The binder covers a helical stretch of a helix-turn-helix DNA-binding protein from Leptospira, where acidic side chains flank a patch of serine, threonine and leucine. The starting design, a 91-residue minibinder, meets this surface with its first and third helices.

Target sequence: MAEQKETIDQVIKRRQHCLDTSESDRTLMIEYIREFVEAKRGNQIRLARESGIPQSKISNLLNKTGNPLGTEALIILSQTIKNVLQ

Starting design: SEAEREAIKRALRRAGALVKAKIRIARRKYERYGSIDPEVARLFREVMRLAEELAGIDPEDFAGLGRVMREIIRVADEAIERSLEVRRALQ

Co-folded model of the target and the binder:
Amino acid sequence: MAEQKETIDQVIKRRQHCLDTSESDRTLMIEYIREFVEAKRGNQIRLARESGIPQSKISNLLNKTGNPLGTEALIILSQTIKNVLQ
Amino acid sequence: SEAEREAIKRALRRAGALVKAKIRIARRKYERYGSIDPEVARLFREVMRLAEELAGIDPEDFAGLGRVMREIIRVADEAIERSLEVRRALQ
């Protein structure tokens, strides 16, 4: 596969777009996760088990306590809900 | 300065992306709870009024854009928070 299709300007633009949308994307993923957890008793435990992310980190995310969860972890949680639990 | 202008434009672009996300979430709350809770409906209607105001602001009026964007975020967050209270009351 050809890998020399991008200029430095295109790489910079892509990274800038990622920075510009980071907070909004995180917001949408957190809401998606919250909706799942609050939809049914026990969903937080199911999510922790299936994602491998500790229940305490999920709880801290939803209660806005402790250190913010990283974007990669939000993606893992969101994918787990989408692909395994719904 | 040009550098300051570019930094402000980037901040406004990020705020705009966040506004879109907050409106999307608030709209879902309105669709779900607006018919059973007048406060959720009122707050979402205010979000949409502010969104219309934002659309009419001169794109070079950076202070005006920023002010209205922050207000949208504030009111949308209030709508979302009220929606959680309503959901809990139904359980």

Every structure and every effect on binding here is computed, not measured. All mutations are in the binder, and each trial is compared with the current lead, initially the starting design.

## Trial 1

Do R13K and I25F give the target a stronger partner?

Prediction: No, a far weaker one. In the lead, Arg13 forms a salt bridge with the target's Asp20, and Ile25 packs against its Leu28 and Glu31. Lysine keeps the charge and phenylalanine adds bulk, but the variant has no reliable modelled placement, and neither mutation can be singled out.

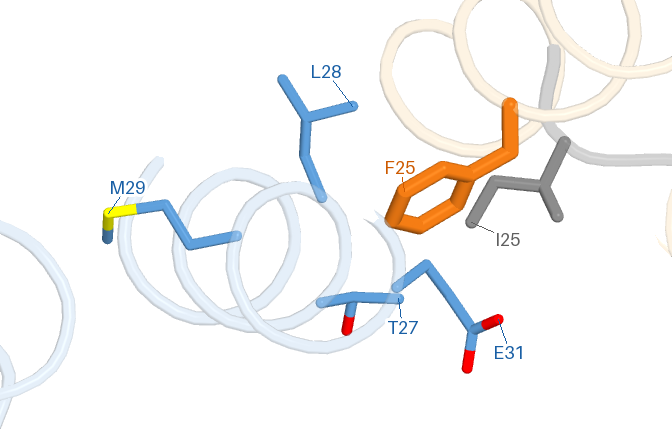
I25F near target Thr27, Leu28, Met29 and Glu31, with the old side chain gray, the new one orange and target residues blue. Here and below, any dashes link polar atoms that lie close in one sampled model; some don't hold up in repeat predictions, and the text doesn't count them.

## Trial 2

Does I25W weaken or strengthen the binder's grip?

Prediction: It weakens it greatly. No dependable pose emerges. Tryptophan is hydrophobic too, so its size or shape probably suits the space beside the target's Leu28 and Glu31 less well than isoleucine's.

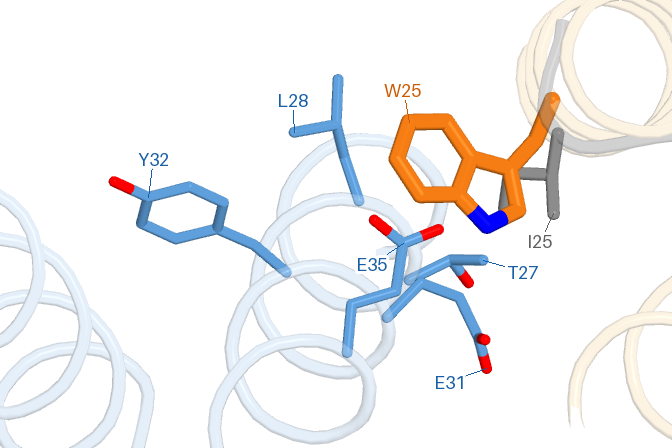
I25W near target Leu28, Glu31 and Tyr32.

## Trial 3

How do R10S and R32E alter the interaction?

Prediction: It is sharply diminished, and the docking becomes uncertain. Arg10 only grazes the target's Gln16 and Asp20, whereas Arg32 pairs with its Glu35. Reversing that charge could bring repulsion, though its effect is not separated from the serine's.

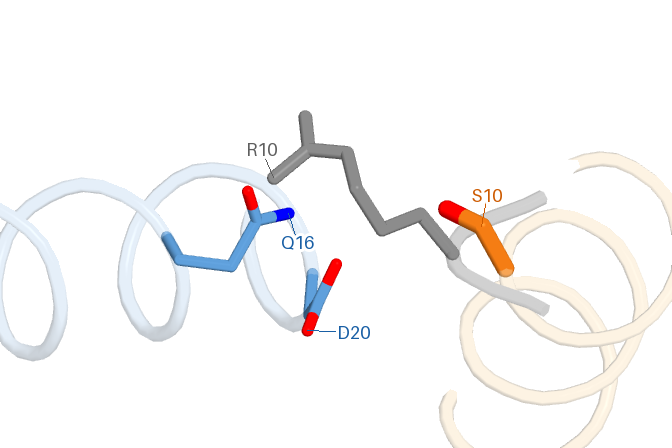
R10S near target Gln16 and Asp20.

## Trial 4

Could L18K with L90R boost affinity?

Prediction: No, binding likely drops steeply. Leu18 lies against the target's Glu23, while Leu90 has no stable contact. Lysine might complement the glutamate, yet no convincing complex forms. Lost nonpolar packing is a possible cause.

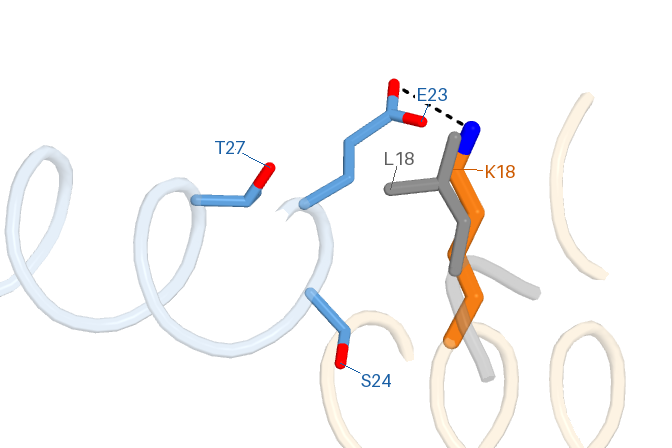
L18K near target Glu23, Ser24 and Thr27.

## Trial 5

Does A17H make the binder a stronger partner?

Prediction: Yes, a stronger one. Ala17 scarcely reaches the target's Asp20 and Ser24, while histidine packs against Asp20 and Thr21. Its polar ring seems to fill spare room on a polar surface. This variant becomes the current lead.

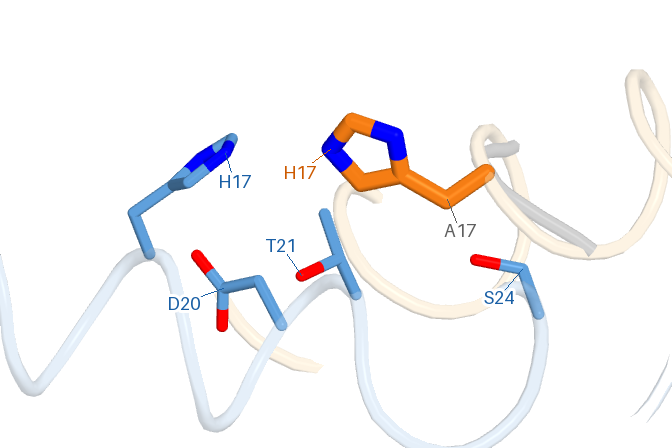
A17H near target His17, Asp20, Thr21 and Ser24.

## Trial 6

Does R87E loosen or tighten the grip?

Prediction: Neither, it is essentially unchanged. Arg87 in the lead forms a salt bridge with the target's Glu38, and glutamate puts a like charge there instead. The bridge apparently matters little, perhaps because water screens this end of the interface. Arg87 stays.

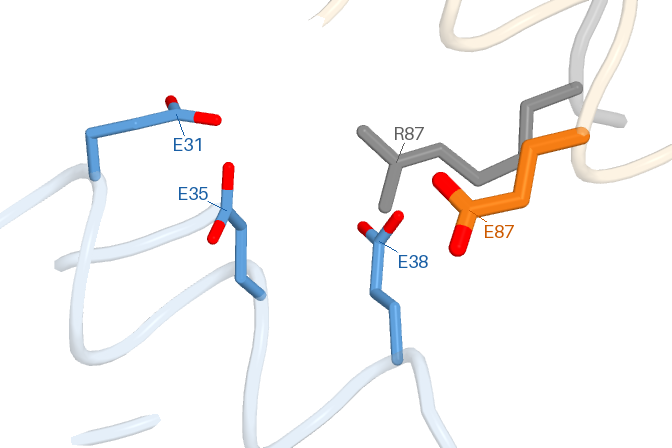
R87E near target Glu31, Glu35 and Glu38.

## Trial 7

What do L18N and Q91Y do to the interaction?

Prediction: They diminish it greatly. Asn18 still packs on the target's Glu23, and adds hydrogen bonds to it and to the Ser24 backbone. Tyr91 loses glutamine's faint contact with target Glu38. These contacts do not explain so large a drop, and the lead stands.

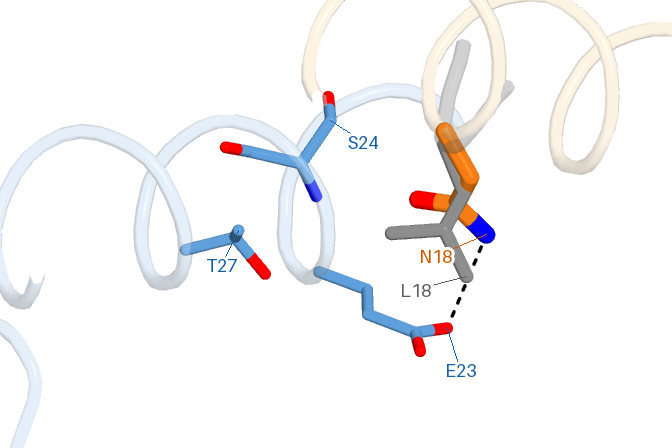
L18N near target Glu23, Ser24 and Thr27.

## Trial 8

Could R14W with L18W raise affinity?

Prediction: No, it likely falls a long way. Arg14 packs and forms a salt bridge with the target's Asp20, and Leu18 rests on its Glu23. The tryptophans remove a charge and add bulk. Either could matter, but the variant's position is too uncertain to tell.

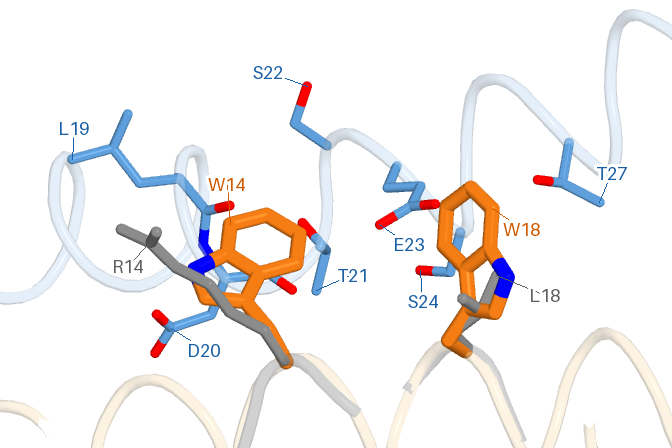
L18W and R14W laid onto the earlier design's pose, near target Asp20, Glu23 and Thr27.

## Trial 9

Does K22M give the target a stronger partner?

Prediction: No, a much weaker one, without a trustworthy pose. Lys22 packs against the target's Thr27, which methionine might also do, so that contact alone is no explanation. Lysine's charge may help on this acidic face even without a salt bridge.

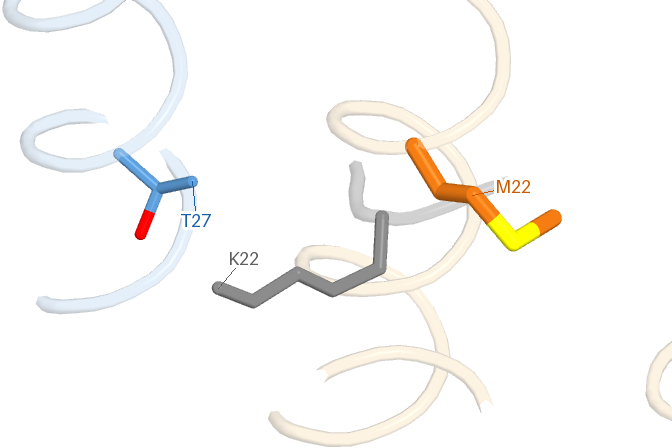
K22M laid onto the earlier design's pose, near target Thr27.

## Trial 10

Does A21I weaken or strengthen the hold on the target?

Prediction: It weakens it severely. Ala21 nestles against the target's Ser24 and Leu28, and with isoleucine no reliable docking is found. The helices probably approach too closely here for anything much larger than a methyl group.

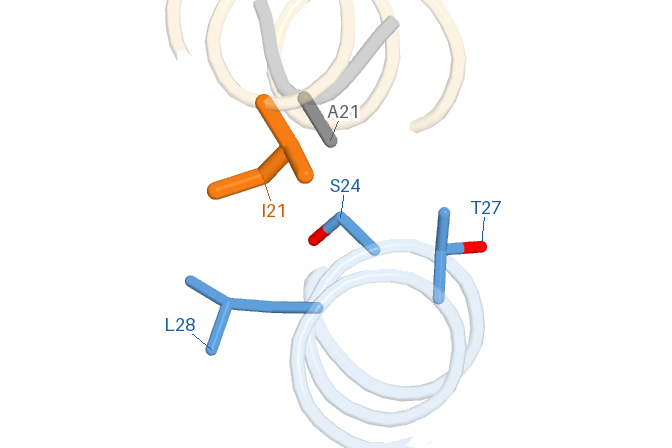
A21I near target Ser24, Thr27 and Leu28.

## Trial 11

How does R87K alter the interaction?

Prediction: It leaves it about the same. Lysine preserves arginine's salt bridge with the target's Glu38. Since glutamate is also tolerated, position 87 seems fairly indifferent to charge. The lead keeps arginine.

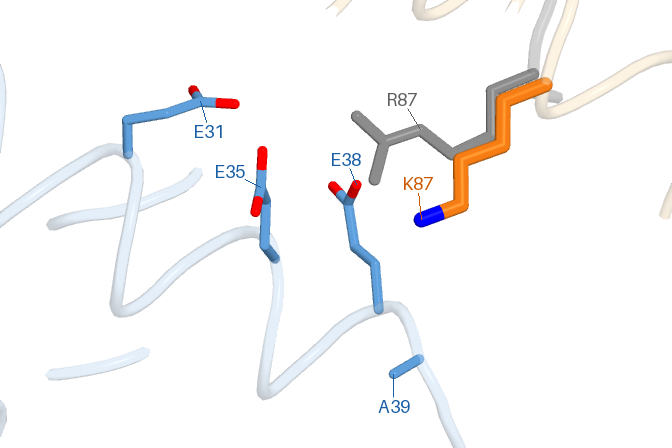
R87K near target Glu35, Glu38 and Ala39.

## Trial 12

Could R13F boost affinity?

Prediction: No, it likely reduces it. Phenylalanine packs on the target's Asp20 but cannot replace arginine's salt bridge, and the binder's His17 also loses its packing there. A neutral ring appears a poorer match for this carboxylate than a positive charge.

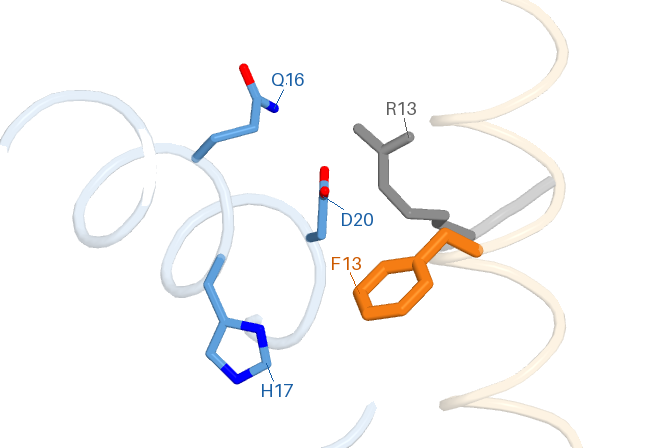
R13F near target Gln16, His17 and Asp20.

## Trial 13

Do A21Q and I25L make a stronger partner?

Prediction: No, a far weaker one, with no settled placement. Ala21 and Ile25 both pack against the target's Leu28. Glutamine may crowd the spot, as isoleucine seems to, so the result says little about whether Leu25 alone would be tolerated.

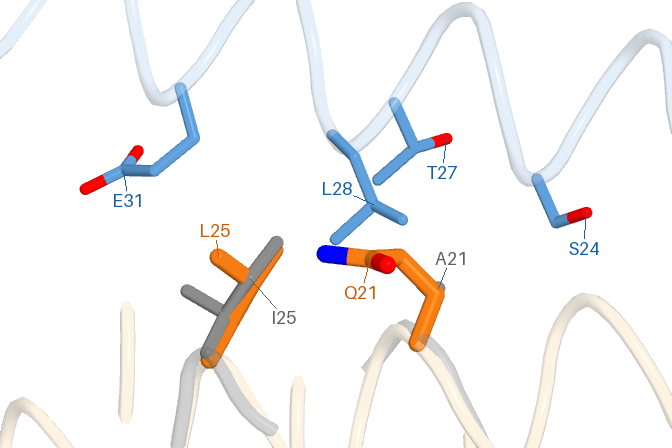
A21Q and I25L laid onto the earlier design's pose, near target Ser24, Leu28 and Glu31.

## Trial 14

Do F62L and L84Y loosen or tighten the grip?

Prediction: They tighten it greatly. Leu84 only brushes the target's Arg34 and Glu38, whereas tyrosine packs against Glu31, Arg34 and Glu38 and hydrogen-bonds to Glu31. A ring with a hydroxyl suits these long, charged side chains. Elsewhere, the binder's Glu81 gains a salt bridge with Arg34, Arg13 now packs on Asp20, and Leu18 reaches Thr27.

Position 62 has no stable target contact before or after, which suggests tyrosine is responsible, though an indirect effect of Leu62 cannot be excluded. Both mutations enter the current lead.

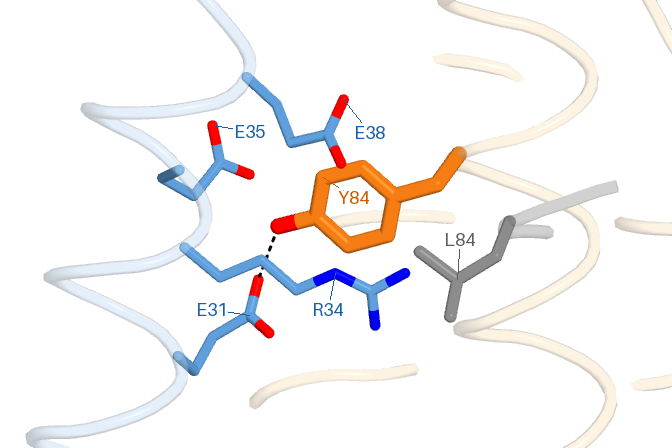
L84Y near target Glu31, Arg34, Glu35 and Glu38.

## Trial 15

What do R14L and I25T do to the interaction?

Prediction: They diminish it sharply, leaving the pose in doubt. Leucine cannot reproduce Arg14's salt bridge with the target's Asp20, and threonine offers its Leu28 less nonpolar surface than Ile25 does. Either loss could contribute.

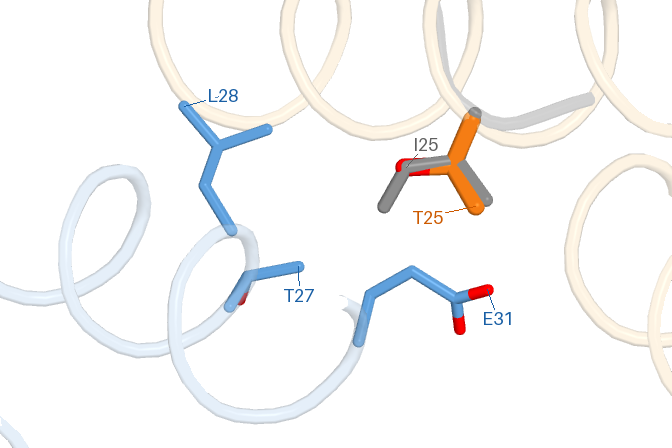
I25T laid onto the earlier design's pose, near target Thr27, Leu28 and Glu31.

## Trial 16

Could H17P with F44Y raise affinity?

Prediction: No, it likely lowers it. Histidine's packing on the target's Asp20 and Thr21 gives way to a backbone hydrogen bond with Ser24, while position 44 stays off the interface. The binder's Arg14 loses its bridge to Asp20 and Arg87 leaves Ala39, although Glu81 gains a bridge to target Lys64. Proline may distort the first helix, but it is not tested alone.

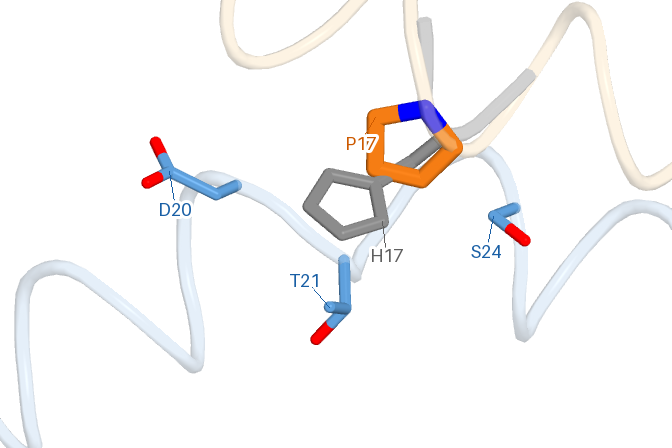
H17P near target Asp20, Thr21 and Ser24.

## Trial 17

Do R24L and Q91E give the target a stronger partner?

Prediction: No, a weaker one. Position 24 only skims the target's Leu28 either way. Gln91 hydrogen-bonds to the backbone of target Glu38, which glutamate hardly touches. The binder's Glu81 switches from Arg34 to Lys64, Tyr84 trades packing on Glu31 for a hydrogen bond to Arg34, Arg87 pairs with Glu38, and Leu18 leaves Thr27. Both mutations make the binder more negative, which may be unfavorable on this acidic surface.

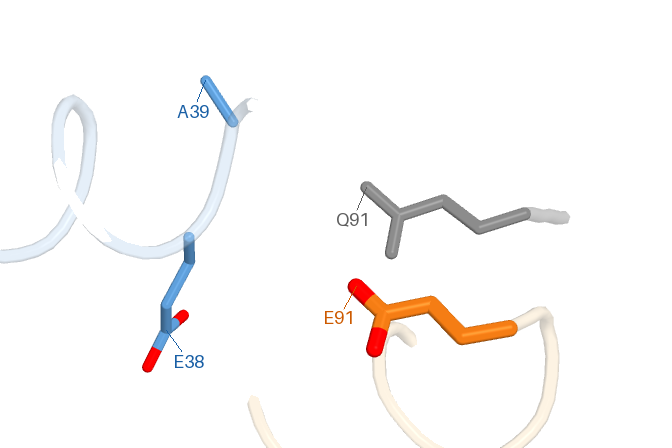
Q91E near target Glu38 and Ala39.

## Trial 18

Do I25F and I80V weaken or strengthen the grip?

Prediction: They weaken it greatly. Phe25 retains packing on the target's Leu28 and Glu31 and adds Thr27, while Val80 loses isoleucine's light touch on Arg34. However, the binder's Ala21 comes away from Ser24 and Leu28, and Arg14 loses its bridge to Asp20. The ring may prop the helices apart, consistent with I25W, though valine could share responsibility.

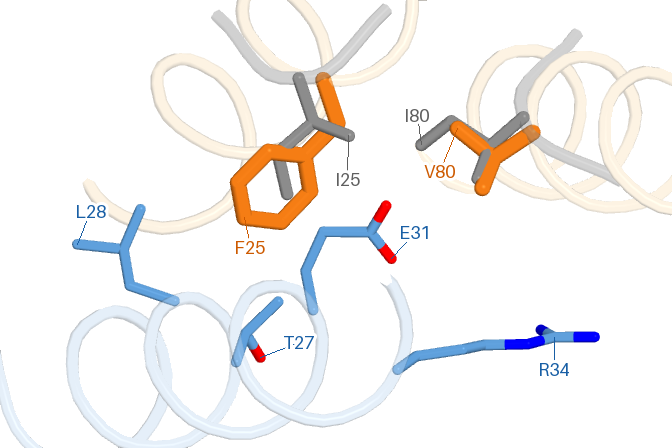
I25F and I80V near target Thr27, Leu28, Glu31 and Arg34.

## What the target wants

The best design comes from trial 14 and carries A17H, F62L and L84Y. It is predicted to bind far better than the starting design, with a confidently modelled interface.

Final design: SEAEREAIKRALRRAGHLVKAKIRIARRKYERYGSIDPEVARLFREVMRLAEELAGIDPEDLAGLGRVMREIIRVADEAIERSYEVRRALQ

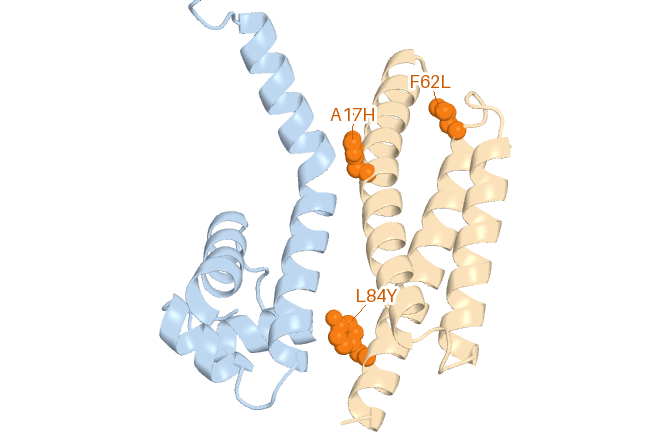
The final complex, with the target pale blue, the binder pale orange and side chains that differ from the start as orange spheres.

The predictions favor a close-fitting first helix, with small Ala21 and branched Ile25 against the target's Leu28, and Leu18 and Lys22 against its Thr27. Around this centre they favor positive charge, with Arg13 and Arg14 at the target's Asp20, Lys29 at Glu31 and Glu35, and Arg32 at Glu35. Of these basic residues, only Arg13 is tested alone.

Larger, partly polar rings are favored where the original side chain falls short: His17 against the target's Asp20 and Thr21, and Tyr84, introduced with Leu62, across its Glu31, Arg34 and Glu38. The binder's Glu81 complements Arg34, while position 87 tolerates either charge.

The predictions argue against extra bulk at positions 21 and 25, against stripping charge from Arg13 or Lys22 and, less directly, against replacing Leu18 or putting proline at 17. A new contact is of doubtful value if it disturbs the fit of its neighbors.